# Mutating a minibinder against a DUF3006 domain-containing protein

The target was a DUF3006 domain-containing protein, possibly a single domain of it. Its site combined strands bearing exposed hydrophobic side chains with a helical region rich in acidic residues.

Target sequence: MAKEKTVVIVNVGVALQMFRLEDGSFAKVLPDEEVTLPASVLDLPGLRCLIAREEIEVKDDSATNRKIRAEMAKITKPDPWDSKSVKELEDGGEY

Starting 77-residue minibinder: MLDLDRFGLDDEQQFVVQEYFEFIVRYRRETAGSGGPAEIRRRTREIIRAYVRNLRDQFDDADTERLRRVLVSLVRQ

Modelled complex:
């Protein structure tokens, strides 16, 4: 019987982060919040993107963070929203 | 107050939009006495960027654009 492993993830960015879990529901992680989850979440595409963008880190596991960032850099398709001007993202307005 | 049904959003879309809107409202309330307008605008933009990235993970480009516009319109109110 393989032992269950967990990881602790932390939102190191400035914004709420959400990513889809295997059951279809959303995880929600506030800035500076640490959440303990099964290690299998590291296969979730949403969480891998967040780690690749350095918005979420696996706490105390720099090797895993570097591995995921490197893997995602090789195969991430361009995100058309990453290069958009602030005005395009905000639809031309101020907040 | 939020009437997300009028935008044609399904339950998942409404949940994500509402969570990010509520996060922005709370951020602005908590920084109203200490943050300058430029800092508030910058953080709001970063929050919207995070939201768009979440949308890209779950929805196609057309739905992502519609959901972006919905959040922006709510924030401008």
């Amino acid at each position: 019987m393989a032992k269950e492993k967990t990881v602790v993830i932390v939102n190191v960015g400035v914004a709420l982060q959400m990513f889809r879990l295997e059951d279809g529901s959303f995880a929600k992680v506030l800035p500076d919040e640490e959440v303990t989850l099964p290690a299998s979440v590291l296969d979730l595409p949403g969480l891998r993107c967040l780690i690749a963008r350095e918005e979420i880190e696996v706490k105390d596991d720099s090797a895993t963070n570097r591995k995921i960032r490197a893997e995602m850099a090789k195969i991430t398709k361009p995100d058309p929203w990453d290069s958009k001007s602030v005005k395009e993202l905000e639809d031309g307005g101020e907040y | 107050m939020l009437d997300l049904d009028r935008f044609g959003l399904d339950d998942e879309q409404q949940f994500v939009v509402q969570e990010y809107f509520e996060f922005i409202v709370r951020y602005r309330r908590e920084t109203a006495g200490s943050g300058g307008p430029a800092e508030i605008r910058r953080r709001t933009r970063e929050i919207i960027r995070a939201y768009v990235r979440n949308l890209r993970d779950q929805f196609d480009d057309a739905d992502t654009e519609r959901l972006r516009r919905v959040l922006v319109s709510l924030v401008r109110q």

Binder helix 1 lay against target Leu16, Met18 and Phe26, while helices 2 and 3 met target Trp81, Leu89 and Glu90. All structures were computer models, and binding effects were predicted from them, not measured. Each candidate was built on and compared with the template, the best design so far.

## D57E+R68L

D57E+R68L ranked level with the starting template and was not kept. Binder Glu57 reached target Cys49 more fully than the shorter aspartate. Binder Leu68 still contacted target Trp81 and Leu89 but lost arginine's backbone hydrogen bond to the latter, suggesting that bond was dispensable.

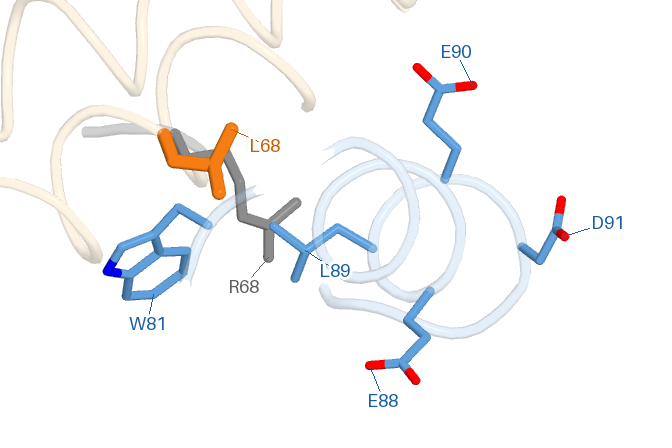
R68L near target Trp81 and Leu89, with the old side chain gray, the new one orange and target residues blue. In every panel, a dashed line is a polar contact in that particular model; only those that persist from model to model count as bonds in the text.

## Y20I+R28F+R56N+Q58W

Predicted binding was far weaker with Y20I+R28F+R56N+Q58W. The binder could not be placed reliably, leaving its new contacts unknown. Plausible costs included removing binder Tyr20's hydrogen bond to the target Leu16 backbone and binder Arg56's salt bridge with target Asp79.

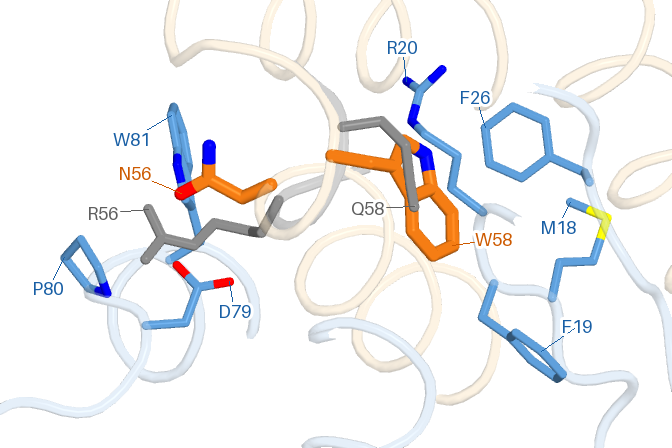
Q58W and R56N with target Phe26, Asp79 and Trp81.

## R28V+R41T

R28V+R41T left the ranking essentially unchanged, and the template stood. The shorter side chains lost contact with target Tyr95 and Glu94, respectively, and three other binder residues also left Tyr95. The target's tail therefore seemed to contribute little.

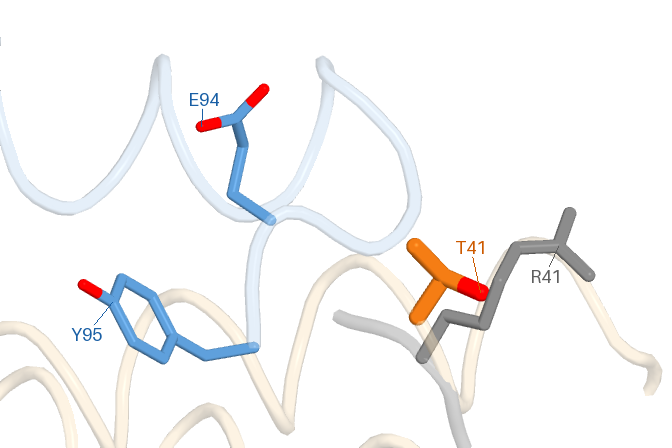
R41T with target Glu94 and Tyr95.

## F23V+R26H+R45L+R76K

The F23V+R26H+R45L+R76K candidate ranked worse. Binder Phe23 had covered target Ala15, Leu16, Leu30 and Pro31, whereas the small valine reached only Leu16. Binder Leu45 also lacked arginine's salt bridge to target Glu90. Either loss could have mattered.

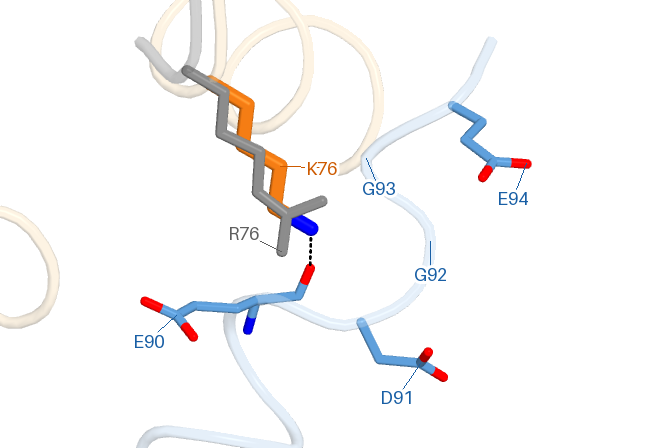
R76K near target Glu90 and Asp91.

## T44V+L55I

T44V+L55I was predicted to boost binding and became the template. Binder Thr44 had touched target Tyr95, but neither new residue held a consistent target contact. Better packing within the binder was possible, though the contacts did not explain the gain.

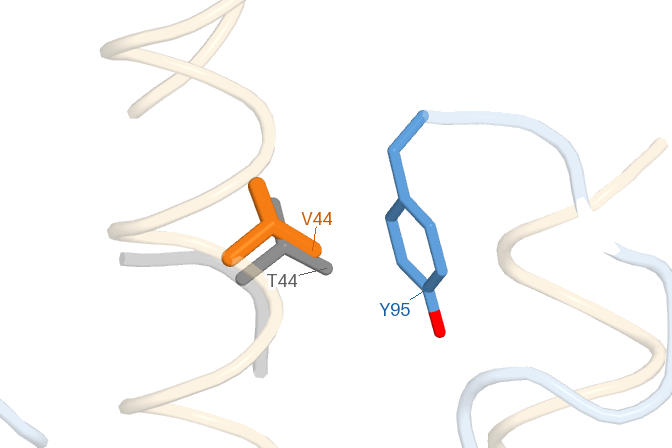
T44V with target Tyr95.

## V16E+E19L+R45Y+R76K

V16E+E19L+R45Y+R76K ranked far worse. Binder Glu16 put a charge against hydrophobic target Met18 and Phe26, and binder Phe15 lost both contacts. Binder Leu19 also gave up the salt bridge to target Lys28. Together these changes probably undermined helix 1's fit.

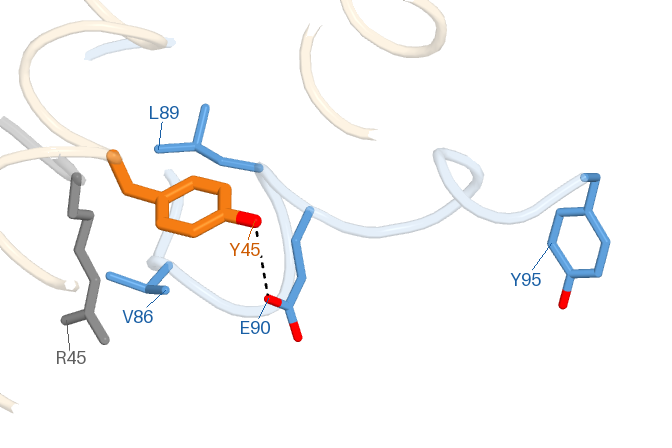
R45Y near target Val86, Leu89 and Glu90.

## E19Q+R68Y

Predicted binding held steady with E19Q+R68Y, which was not adopted. Binder Gln19 replaced the salt bridge to target Lys28 with a hydrogen bond, so a neutral polar partner apparently sufficed. Binder Tyr68 traded a salt bridge with target Glu88 for packing against target Trp81 and Leu89.

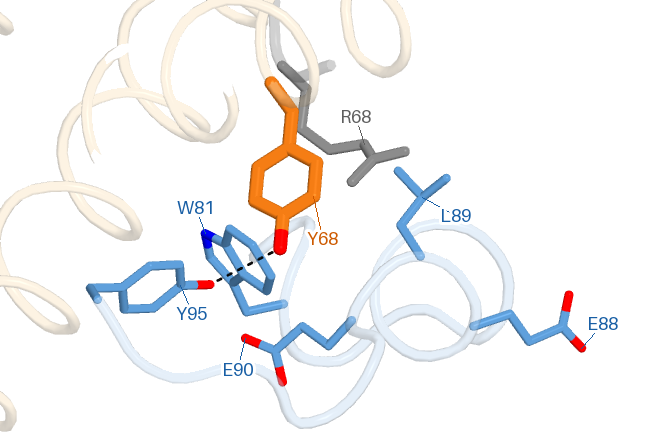
R68Y near target Trp81, Glu88 and Leu89.

## E65D+R76Y

E65D+R76Y ranked alongside the template without replacing it. Binder Asp65 still touched target Trp81. Binder Tyr76 exchanged a salt bridge to target Asp91 for a hydrogen bond to target Glu90, seemingly an even trade.

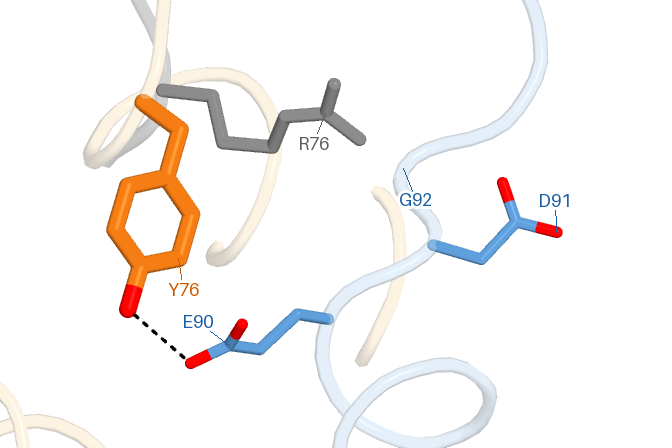
R76Y beside target Glu90 and Asp91.

## E19R+R56V

E19R+R56V was predicted to diminish binding. Binder Arg19 brought a positive charge to target Lys28 where a salt bridge had been. Binder Val56 lost arginine's pairing with target Asp79 and its contact with target Trp81, from which three helix 3 residues also withdrew. Either mutation could have been responsible.

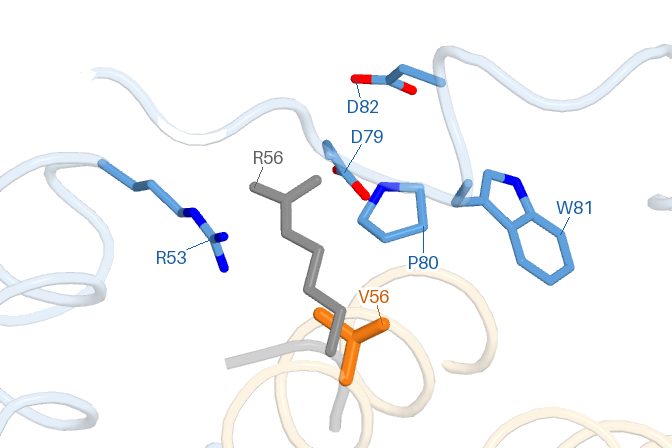
R56V with target Asp79 and Trp81.

## G36S+I48L+A50S+E65D

With G36S+I48L+A50S+E65D, the design ranked worse. Binder Ser50 gained hydrogen bonds to target Gln17 and Glu55, which alanine had only grazed. However, binder Tyr20 lost its bond to the target backbone and binder Phe23 left target Leu30, perhaps outweighing those gains.

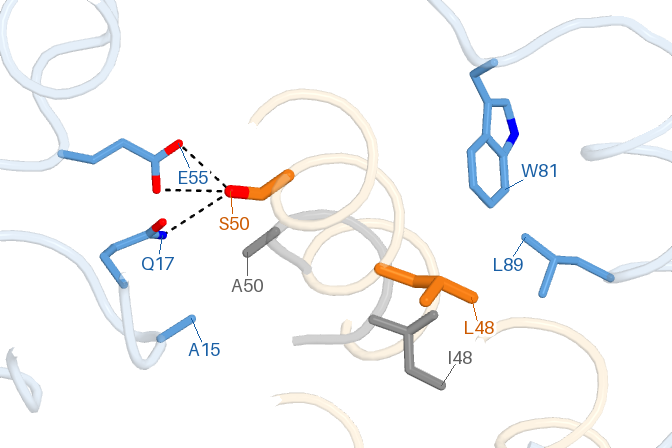
A50S and I48L with target Gln17, Glu55 and Leu89.

## F23M+N54M

F23M+N54M gave weaker predicted binding. Binder Met23 missed target Leu30, suggesting that a flexible chain covered this patch less well than a ring. Binder Met54 rested against target Met18 but lacked asparagine's hydrogen bond to its backbone.

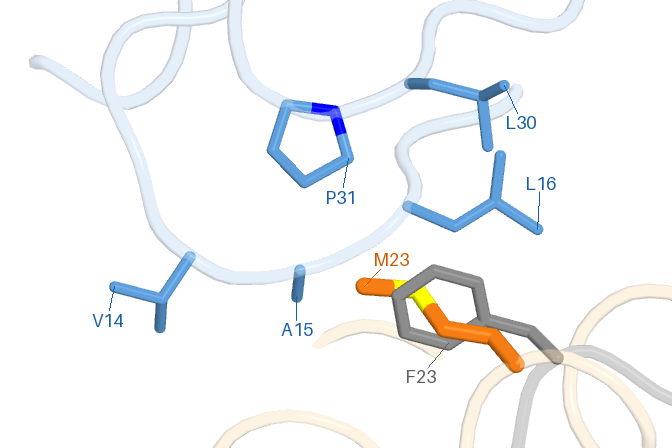
F23M with target Ala15, Leu16, Leu30 and Pro31.

## Y20H+R53L+Q58N+D61P

Y20H+R53L+Q58N+D61P ranked better, and all four mutations were carried forward. Binder Gln58 had bonded to the target Met18 backbone; Asn58 instead nestled against target Phe19, Arg20 and Phe26, forming backbone-mediated hydrogen bonds with Arg20. Binder Leu53 removed a like charge beside target Arg53, at the price of a salt bridge to target Glu55.

Binder His20 kept tyrosine's packing against target Leu16 and Met18 without its hydrogen bond, and binder Pro61 gave up contact with target Trp81. The new bonds and reduced repulsion plausibly helped, but no mutation was tested alone.

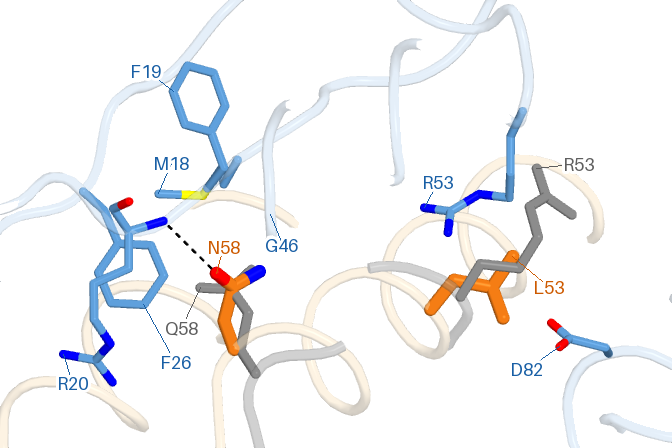
Q58N and R53L with target Phe19, Arg20, Phe26 and Arg53.

## N58D+F59L

Predicted binding became far weaker with N58D+F59L. Binder Asp58 formed a salt bridge to target Arg20 but lost asparagine's packing and hydrogen bonds, while binder Leu59 lost phenylalanine's contact with target Phe26. The charge pair apparently could not replace that close fit.

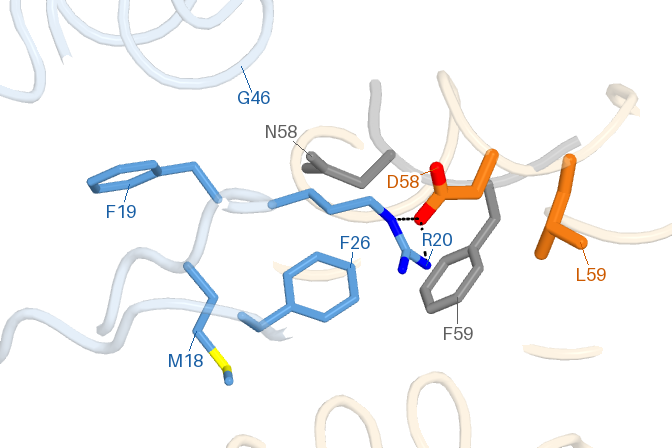
N58D and F59L with target Arg20 and Phe26.

## R45E+N58A+R68L+R76K

R45E+N58A+R68L+R76K ranked worse than the template. Binder Glu45 turned a salt bridge with target Glu90 into likely repulsion. Binder Ala58 lost contact with target Phe19 and one hydrogen bond to target Arg20. Broader packing by binder Leu68 seemingly did not compensate.

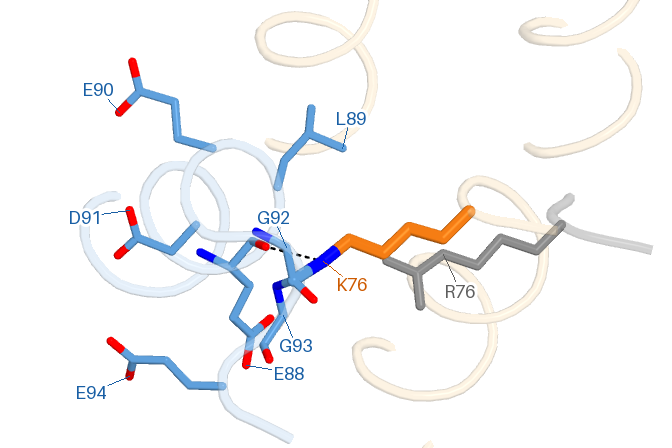
R76K near target Glu88 and Gly92.

## Q18E+E46A

Q18E+E46A made no appreciable difference to predicted binding and was set aside. Binder position 18 had no consistent target contact in either form, and position 46 only brushed target Val14 and Ala15, so little seemed at stake.

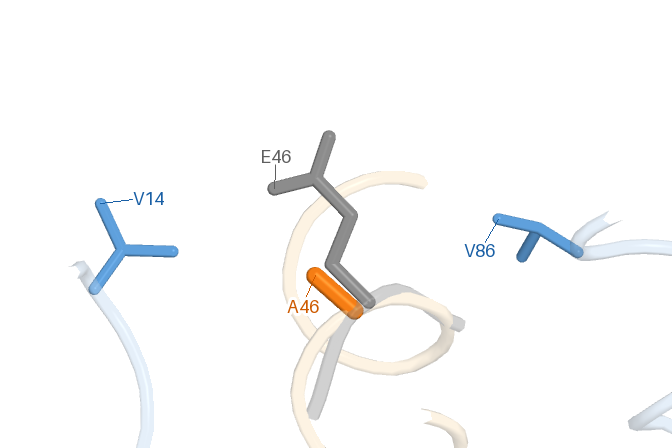
E46A with target Val14 and Val86.

## H20W+I47M

The H20W+I47M pair was predicted to diminish binding. Binder Trp20 still met target Leu16 and Met18, and binder Met47 still met target Ala15. Contacts with target Tyr95 disappeared, but similar losses had been tolerated earlier, leaving the cause unclear.

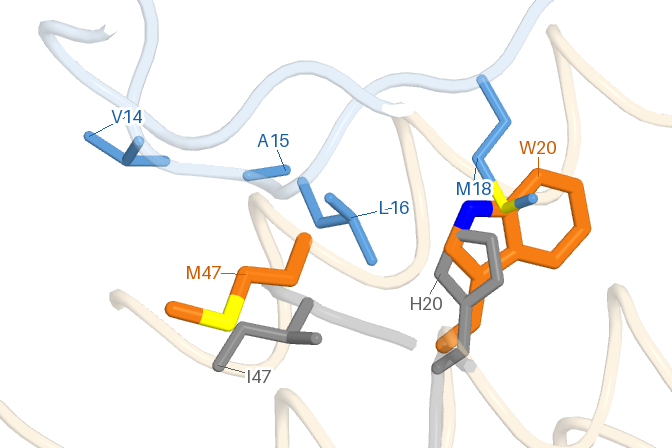
H20W and I47M with target Ala15, Leu16 and Met18.

## D3N+Q13E

Predicted binding was stronger with D3N+Q13E, which entered the template. Neither binder position consistently touched the target before or after mutation, so the contacts offered no explanation.

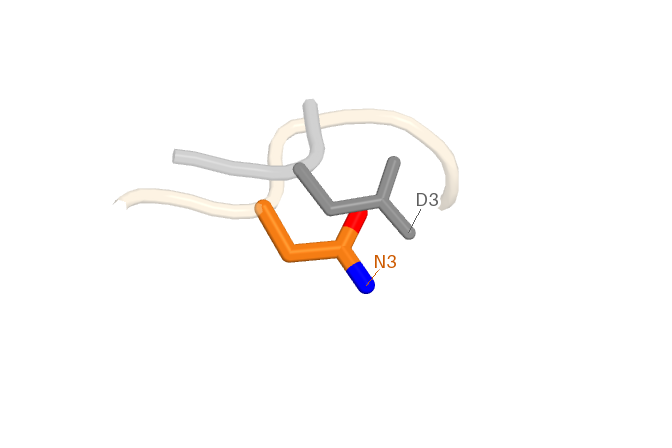
D3N, with no target residue near enough to draw.

## H20K+N58E

H20K+N58E ranked worse. Binder Glu58 retained asparagine's contacts and added a salt bridge to target Arg20. Binder Lys20 lost target Leu16 and placed a charge by target Met18. The cost of partly burying either new charge may have exceeded the gain.

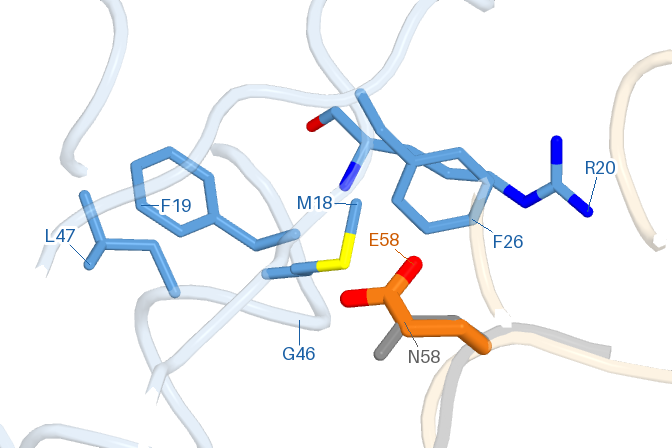
N58E with target Phe19, Arg20 and Phe26.

## The final design and what the predictions favored

The best design carried T44V+L55I, Y20H+R53L+Q58N+D61P and D3N+Q13E. It ranked far better than the start, with a confidently modelled interface.

Final sequence: MLNLDRFGLDDEEQFVVQEHFEFIVRYRRETAGSGGPAEIRRRVREIIRAYVLNIRDNFDPADTERLRRVLVSLVRQ

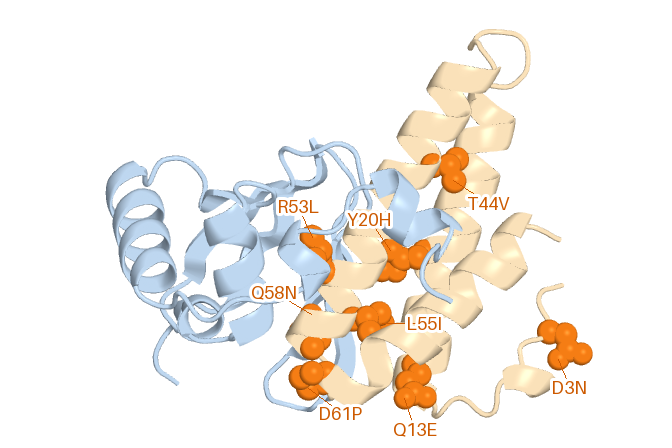
The final complex, with the target pale blue, the binder pale orange and mutated side chains as orange spheres.

Along the target's strands and adjoining loops, the predictions favored hydrophobic cover: binder Phe15 and Val16 over target Met18 and Phe26, and binder Phe23 across target Ala15, Leu16, Leu30 and Pro31. Nearby, they favored a modest ring at binder position 20, glutamate or glutamine at 19 facing target Lys28, and binder Asn58 and Phe59 at the patch around target Arg20 and Phe26.

On the helical side, they favored binder Arg45 paired with target Glu90, binder Arg56 reaching target Asp79, Trp81 and Asp82, and uncharged binder Leu53 beside target Arg53. Binder positions 68 and 76 tolerated some variation, and contacts with the target's tail appeared optional.

The predictions argued against charge at binder positions 16, 20 and 58, replacing binder Phe23, Arg45 or Arg56, and sacrificing close packing for an extra salt bridge. Because mutations always came in groups, these individual preferences remained inferences.